# Heavy- and light-chain mutations in an antibody against a DUF4224 domain-containing protein

The site on this DUF4224 domain-containing protein is a largely helical surface where leucines and isoleucines lie among charged and amide side chains. The chemical problem for a binder is to cover the nonpolar patches without leaving their polar neighbours cut off from both water and hydrogen-bond partners.

Target sequence: MSNETPGALTFQDLQQITGYQRRSDVEKALISQGVRMFRGRCGPWTTLVLINHAGGIRAPNTERYDSDIL

Starting antibody Fv: VH: EVQLVQSGAEVKKPGESLKISCKGSGYTFTNHFIGWVRQMPGKGLEWMGDIDPNYDLKTYSEKFKVQVTISADKSISTAYLQWSSLKASDTAMYYCARGAPARNLLNQRLLVYWGQGTLVTVSS VL: DIVMTQTPLSLSVTPGQPASISCRSSQSLVNINGITNLHWYLQKPGQSPQLLIYKVSNRASGVPDRFSGSGSGTDFTLKISRVEAEDVGVYYCSQSLKVPVTFGQGTKVEIK

Folding the sequences together gives this model.
């Protein structure tokens, strides 16, 4: 099913990002990092804004605001 | 100061099992992935896989998926790489490396700190 | 798998002279945040690899400013403005965008 939400990341996108293949492992990875997810027909999905928020990134492309970048 | 201290060099025969270790200190062990990298004699670096020790989530390079087992014991801040049956072709230097903070989902596998390496020699 | 290709594989440099190492990836290394996941490591003789440059152009802590990285998309360069004796070793580029994490073949830098 098409997800037309701007910045939306499908389950397939999340498999590539996390490196995990199983739905339960992808979900665990998102939960472990505090990334809010939504459950859809085609698996979990989230948004780039939510990923960045959970990681402490306050503005796009600004690695300097996350003091634990390394 | 972040340190990854690996177990000592091993000399083994084909068919023997082996478990080598990587102990992390100077940081919160469960906040970072630990990756394993092989370097065959005179060759480059090959990523074997990694583990998120907080949730016991493992990822393997397809080449190594059936060859080794990656594990961790977070109570002693230690990651492991294990073979059930060594081959002569497993002779190599094995490094553990700590990732960037795992809470940044897009940055977890940037390898920042490296252990000193464990030389494994497998010969008849 | 993303293939990382380095050139040259070996480099012999007079002390004080510049050095340049090229790294090319088989796919774009840009992530969904627009961050390019290309890194450089140095493995000095008898030592483990150490992070030198991360995300194309950022020097790791303690790395002298004679080291600089540049590039975009699939084509990257590491430069040493004036090579010193302590800079000898094997330089690897690496990508962390996709599993498996992959490395270039390495460039051995020697002093002549």
């Amino acid at each position: 099913m098409s997800n037309e939400t701007p910045g939306a990341l499908t389950f397939q996108d999340l498999q590539q990002i996390t490196g995990y293949q199983r739905r339960s492992d992808v979900e665990k990875a998102l939960i472990s990092q505090g990334v809010r997810m939504f459950r859809g027909r085609c698996g979990p999905w989230t948004t780039l804004v939510l990923i960045n928020h959970a990681g402490g990134i306050r503005a796009p492309n600004t690695e300097r605001y996350d003091s634990d970048i390394l | 100061e972040v340190q990854l201290v690996q177990s000592g060099a091993e000399v083994k025969k084909p068919g023997e099992s082996l478990k080598i270790s990587c102990k992390g200190s100077g940081y919160t062990f469960t906040n970072h992935f630990i990756g394993w990298v092989r370097q065959m004699p005179g060759k480059g670096l090959e990523w074997m896989g990694d583990i998120d020790p907080n949730y016991d989530l493992k990822t393997y390079s397809e080449k190594f998926k059936v060859q080794v087992t990656i594990s961790a014991d977070k109570s002693i801040s230690t990651a492991y790489l294990q073979w059930s049956s060594l081959k002569a072709s497993d002779t190599a230097m094995y490094y553990c490396a700590r990732g960037a903070p795992a809470r940044n989902l897009l940055n977890q596998r940037l390898l920042v700190y490296w252990g000193q390496g464990t030389l494994v020699t497998v010969s008849s | 798998d993303i293939v990382m290709t380095q050139t040259p594989l070996s480099l012999s440099v007079t002390p004080g002279q510049p050095a340049s190492i090229s790294c090319r990836s088989s796919q774009s290394l840009v992530n969904i945040n627009g961050i390019t996941n290309l890194h450089w490591y140095l493995q000095k003789p008898g030592q483990s690899p150490q992070l030198l440059i991360y995300k194309v152009s950022n020097r790791a802590s303690g790395v002298p400013d004679r080291f600089s990285g540049s590039g975009s998309g699939t084509d990257f360069t590491l430069k040493i403005s004036r090579v010193e004796a302590e800079d000898v070793g094997v330089y690897y580029c690496s990508q962390s965008l996709k599993v498996p994490v992959t490395f270039g073949q390495g460039t051995k830098v020697e002093i002549k």

All structures and binding outcomes here are predictions, with no experiment behind them. Residues are numbered sequentially along each chain, without an antibody numbering scheme. Each variant is built on, and compared with, the incumbent, meaning the best design up to that point.

## Heavy Q108F and light I32F

Heavy Q108F in CDR-H3 and light I32F in CDR-L1 together give a predicted gain, and both are carried forward. Light Ile32 rests against target Leu9 and Leu48; the phenylalanine keeps Leu9 and exchanges Leu48 for Asp13 and Ile17. Heavy position 108 stays marginal, grazing target Gln33 as glutamine and Ile17 and Thr18 as phenylalanine. Better coverage of nonpolar surface is a plausible reason, but this variant cannot divide the credit.

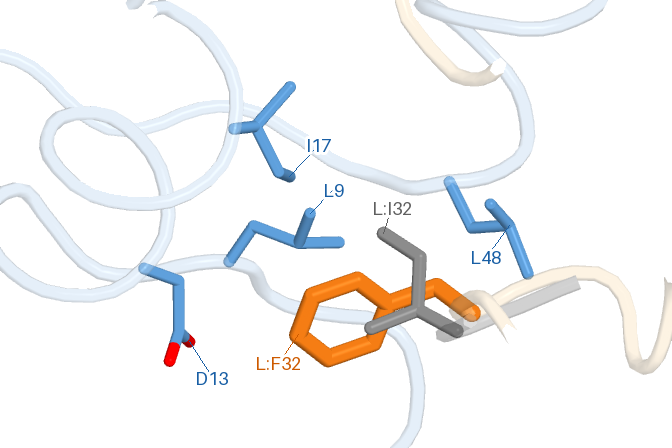
Light I32F, with the old side chain in gray, the new one in orange and target Leu9, Asp13, Ile17 and Leu48 in blue. Only one of the repeated predictions is pictured each time, with dashes for its possible hydrogen bonds; a bond that most other predictions lack is treated as absent in the text.

## Heavy R109L

With heavy R109L in CDR-H3, the antibody is expected to be a much weaker binder. Arginine donates a hydrogen bond to the backbone of target Thr18, which a leucine side chain cannot do. The variant has no reliable modelled placement on the target, so blaming that bond is an inference.

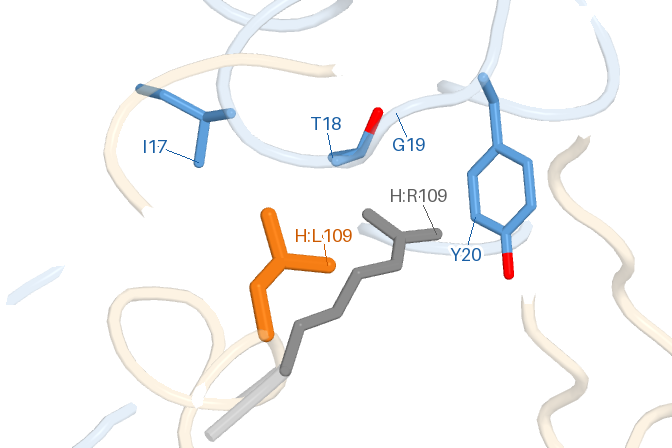
Heavy R109L beside target Ile17, Thr18, Gly19 and Tyr20.

## Heavy P101I

Heavy P101I in CDR-H3 leaves predicted binding about level, and proline stays. The proline lies against target Asp68, Ile69 and Leu70, whereas isoleucine meets only Ile69. Meanwhile heavy Val112 shifts from target Ile69 to Leu70, which light Tyr54 also picks up. These neighbours may make up for what the proline supplied.

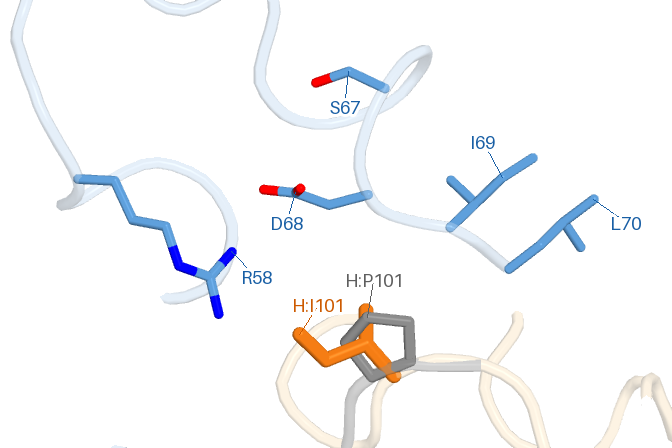
Heavy P101I with target Arg58 and Ser67 through Leu70.

## Heavy A102F

Neither a predicted gain nor a loss follows from heavy A102F in CDR-H3, and it is not kept. Alanine only brushes target Gln33, while phenylalanine settles against it. Laying a ring on this polar side chain apparently adds little.

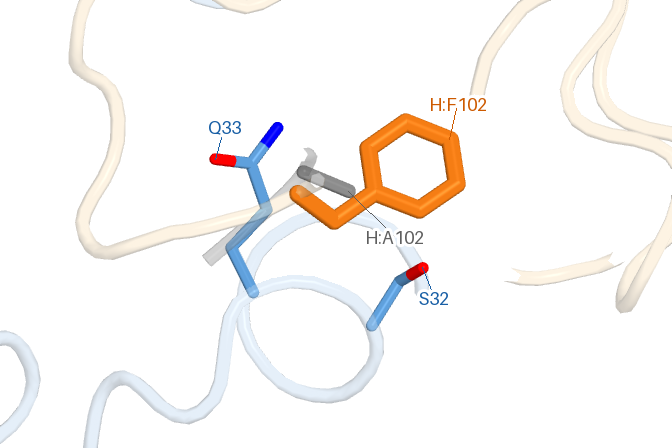
Heavy A102F next to target Ser32 and Gln33.

## Heavy R103T and heavy L105S

Combining heavy R103T and L105S in CDR-H3 brings a large predicted loss. In the incumbent, heavy Arg103 lies over target Gly55, and heavy Leu105 touches target Ile17 and Ile51. Short polar replacements would give up both reach and nonpolar surface. The variant yields no trustworthy complex, however, and either mutation or both could be responsible.

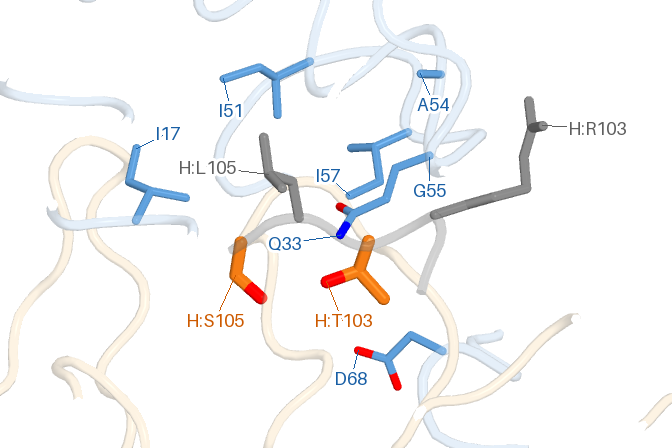
Heavy R103T and L105S, laid onto the incumbent's pose, near target Ile17, Gln33, Ile51, Gly55 and Asp68.

## Light I35Y

Light I35Y in CDR-L1 is predicted to be neutral, so the incumbent stands. Neither isoleucine nor tyrosine holds a persistent contact with the target in this background, which probably explains why the added ring and hydroxyl matter so little.

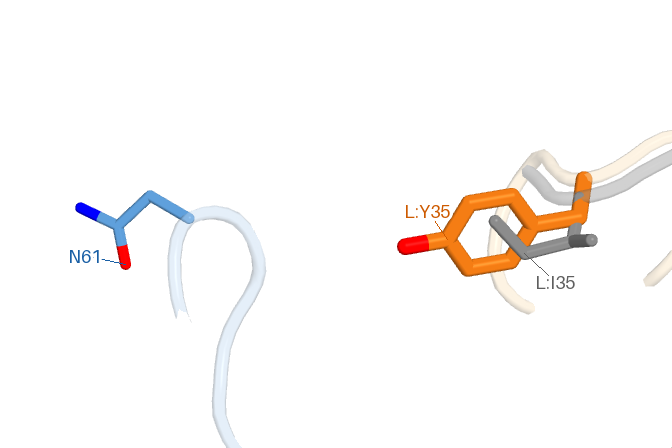
Light I35Y with target Asn61.

## Heavy L57Y

Heavy L57Y in CDR-H2 is expected to make a much weaker binder. Leucine fits against target Tyr20, Asp25, Lys28 and Ala29, a surface where even the charged residues offer aliphatic carbon. Tyrosine may be too long and rigid for that space, although the variant cannot be positioned well enough to show a clash.

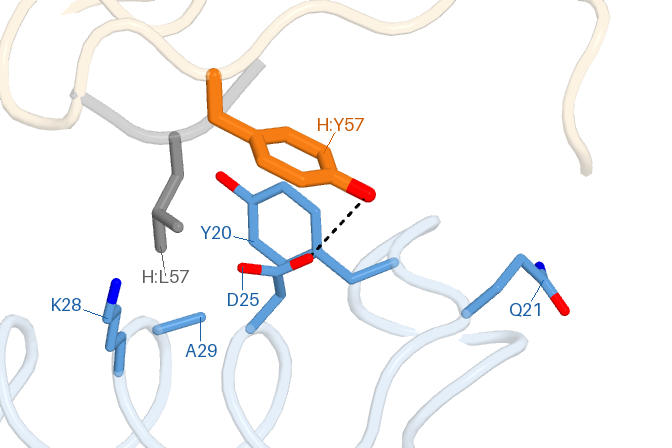
Heavy L57Y among target Tyr20, Gln21, Asp25, Lys28 and Ala29.

## Heavy L106W

A predicted gain comes with heavy L106W in CDR-H3, and this variant becomes the incumbent. Leucine reaches only target Ile17. Tryptophan spans Ile17, Leu48 and Ile51 and forms a hydrogen bond with target Asn52. The indole seems suited to this mixed patch because it pairs a broad nonpolar face with an NH donor.

Elsewhere, heavy Phe108 now meets target Thr18, and light Phe32 adds target Gln16. Heavy Asp52 loses its hydrogen bond to target Ser32, while heavy Leu57 and Leu105 release target Asp25 and Ile17, respectively.

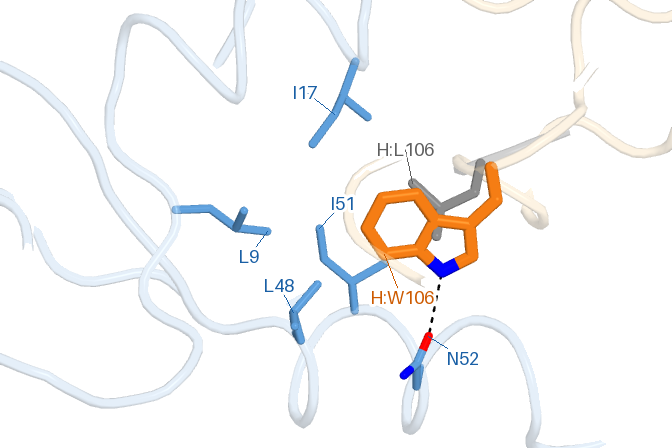
Heavy L106W with target Leu9, Ile17, Leu48, Ile51 and Asn52.

## Light F32I

Light F32I, which restores the starting CDR-L1 residue, produces a large predicted loss, so phenylalanine remains. The ring covers target Leu9, Asp13, Gln16 and Ile17, while isoleucine retains only Leu9 and Asp13. New contacts from heavy Leu57 to target Asp25 and heavy Leu105 to target Gln33 do not compensate.

This variant isolates light Phe32 and shows that it matters in the present background, probably by reaching farther along the target helix. It leaves the contribution of heavy Q108F open.

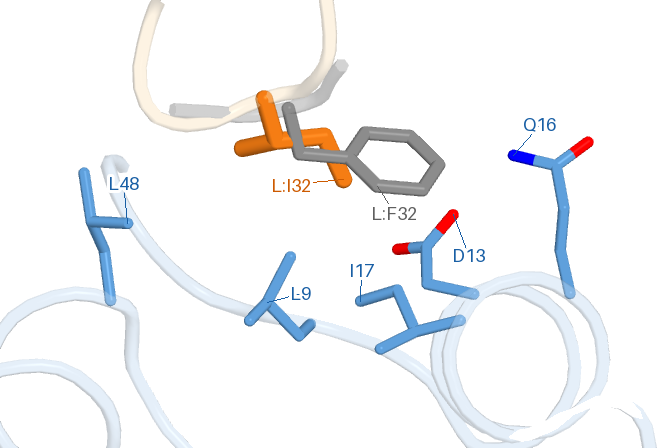
Light F32I against target Leu9, Asp13, Gln16, Ile17 and Leu48.

## Heavy A102V

The heavy A102V variant in CDR-H3 is expected to be a weaker binder and is set aside. Where alanine skims target Gln33, valine presses against it and adds a hydrogen bond through its own backbone; heavy Leu105 also reaches Gln33. These added contacts do not explain the loss. Since the larger phenylalanine was tolerated earlier, size alone is an unlikely cause, and valine's branching near the backbone may instead strain the loop.

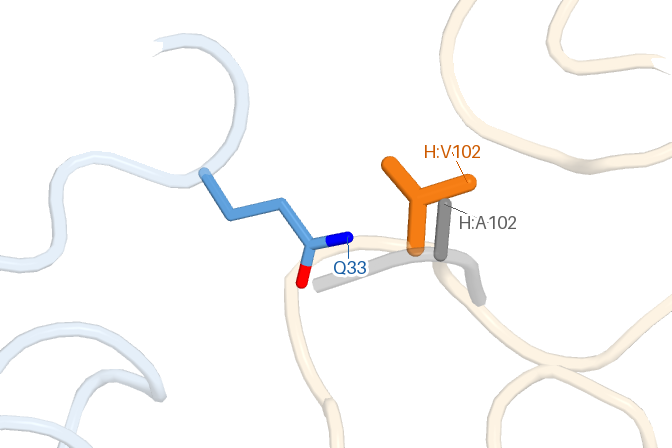
Heavy A102V beside target Gln33.

## Heavy N104K

Heavy N104K in CDR-H3 carries a large predicted loss. The asparagine has no lasting contact with the target, and the lysine variant gives no dependable bound structure, so contacts offer no explanation. Asparagine may support the shape of the loop, or a longer, charged side chain may be hard to accommodate.

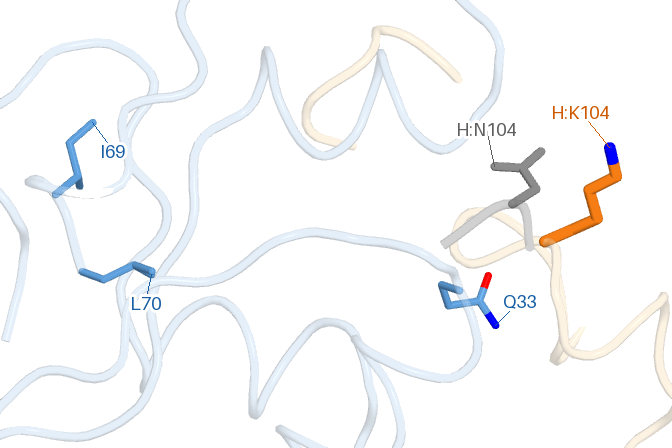
Heavy N104K with target Gln33, Ile69 and Leu70.

## Heavy R109N

A much weaker binder is expected from heavy R109N in CDR-H3. The incumbent's arginine hydrogen-bonds to the backbone of target Thr18, whereas the variant's binding geometry is uncertain. Asparagine can donate hydrogen bonds but is short and neutral. Taken with the leucine result, this suggests that the position needs arginine's reach, its charged guanidinium group or both.

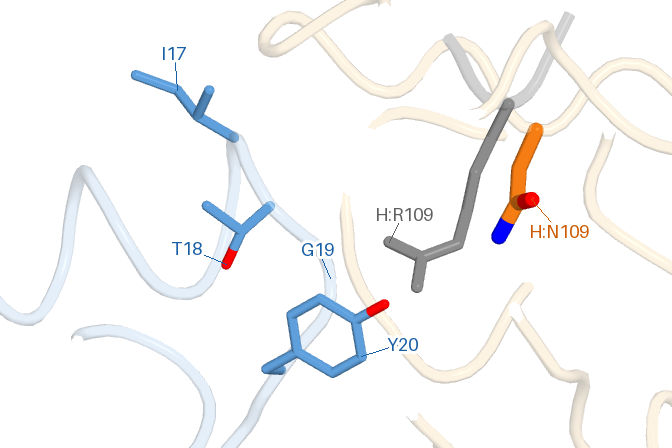
Heavy R109N alongside target Ile17 through Tyr20.

## Heavy Y55N

Heavy Y55N in CDR-H2 yields a predicted gain and joins the incumbent. Tyrosine simply leans on target Ser32. Asparagine hydrogen-bonds to that serine, sits against target Lys28 and also bonds to Lys28 through its own backbone. Nearby, heavy Leu57 regains target Asp25. A compact polar residue appears to match this polar stretch of helix better than a ring, perhaps by letting the loop approach more closely.

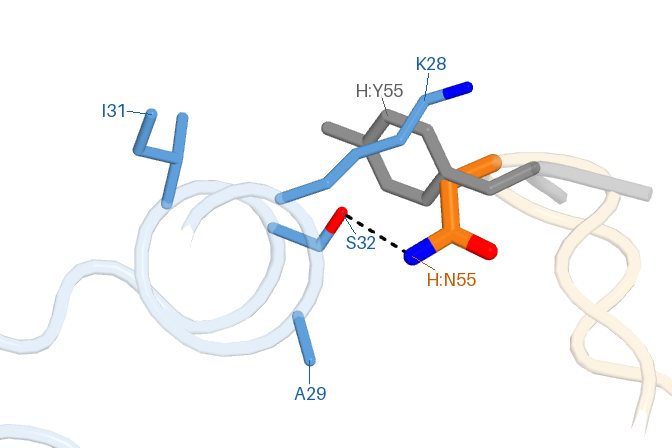
Heavy Y55N with target Lys28, Ala29, Ile31 and Ser32.

## Heavy F33V and heavy F108L

Predicted binding is essentially unchanged by heavy F33V in CDR-H1 together with heavy F108L in CDR-H3, and neither is adopted. Heavy Phe33 has only a glancing contact with target Tyr20, and valine makes no stable one. At heavy position 108, leucine touches target Thr18 as phenylalanine does.

Heavy Leu105 trades target Ile51 for Gln33, and the hydrogen bonds from heavy Arg103 to the target Gly55 backbone and from light Asn33 to target Asn52 disappear. Neither ring looks essential, though opposing effects could cancel.

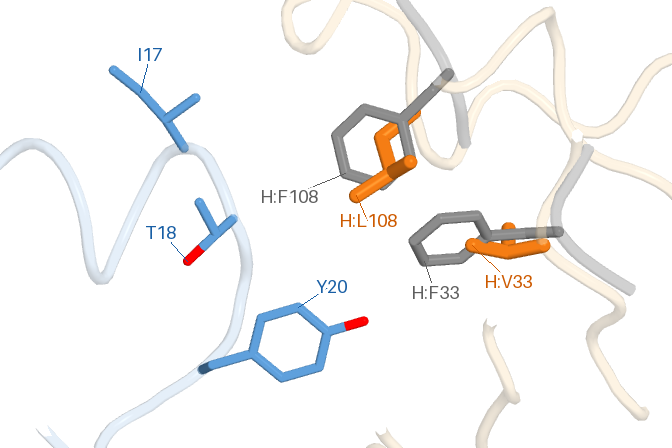
Heavy F108L and F33V near target Ile17, Thr18 and Tyr20.

## Heavy R98T

Heavy R98T, at the base of CDR-H3, results in a predicted loss, and arginine is retained. Arginine hydrogen-bonds to the backbone of target Leu70, a residue that the shorter threonine scarcely reaches. Heavy Pro101 also parts from target Ile69, and heavy Arg103 loses both its packing and its hydrogen bond at target Gly55. The spread of these changes suggests that heavy Arg98 helps seat the wider loop.

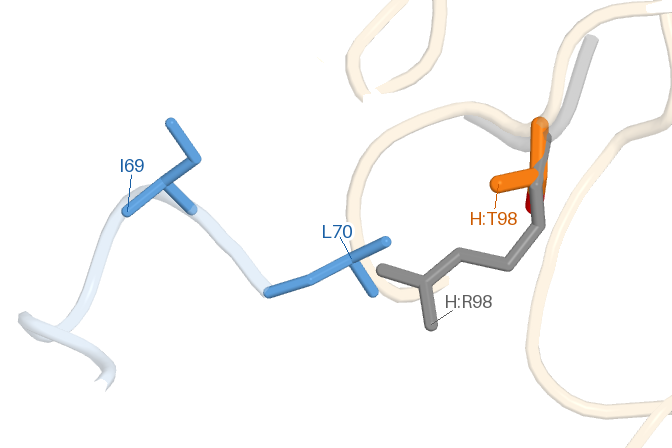
Heavy R98T beside target Ile69 and Leu70.

## Light I35L

Light I35L in CDR-L1 is expected to bind about as well as the incumbent, which stays. Isoleucine has no consistent target partner, whereas leucine reaches target Thr62 and Glu63. Heavy Trp106 adds target Leu9, but light Asn33 loses its hydrogen bond to target Asn52, so the changes may offset one another.

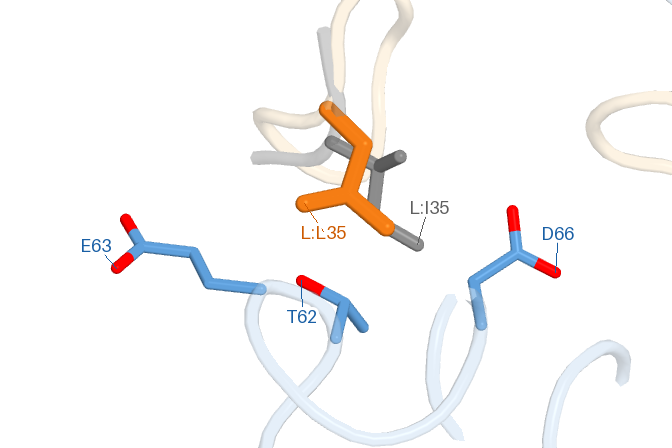
Light I35L with target Thr62, Glu63 and Asp66.

## Heavy Y55N, L106W and Q108F with light I32F

The best design overall carries heavy Y55N, L106W and Q108F and light I32F. It is expected to be a much stronger binder than the starting antibody, and its interface is modelled with confidence.

Final sequence: VH: EVQLVQSGAEVKKPGESLKISCKGSGYTFTNHFIGWVRQMPGKGLEWMGDIDPNNDLKTYSEKFKVQVTISADKSISTAYLQWSSLKASDTAMYYCARGAPARNLWNFRLLVYWGQGTLVTVSS VL: DIVMTQTPLSLSVTPGQPASISCRSSQSLVNFNGITNLHWYLQKPGQSPQLLIYKVSNRASGVPDRFSGSGSGTDFTLKISRVEAEDVGVYYCSQSLKVPVTFGQGTKVEIK

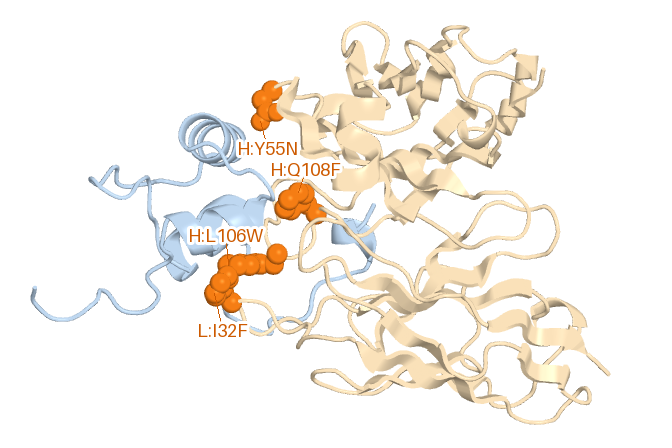
The whole final complex, with the target in pale blue, the antibody in pale orange and the side chains that differ from the start as orange spheres.

## What this target wants from a binder

The predictions favor broad aromatic side chains on the nonpolar surface around target Ile17. Light Phe32 covers the Leu9 side, and heavy Trp106 extends to target Leu48 and Ile51 while bonding to Asn52. Along the target helix from Asp25 to Ser32, they favor smaller residues over tyrosine: a hydrogen-bonding asparagine at heavy 55 and an aliphatic leucine at heavy 57.

They also favor long donors aimed at the target backbone, namely heavy Arg109 at Thr18 and heavy Arg98 at Leu70. The changes to avoid are shortening either arginine, replacing heavy Arg103 and Leu105 together with small polar residues, and placing lysine at heavy 104 or valine at heavy 102. Heavy 101 and light 35 tolerate the mutations tried but offer no predicted gain. Extra contact alone is a poor guide here, and the predictions favor side chains matched in size and polarity to the patch they face.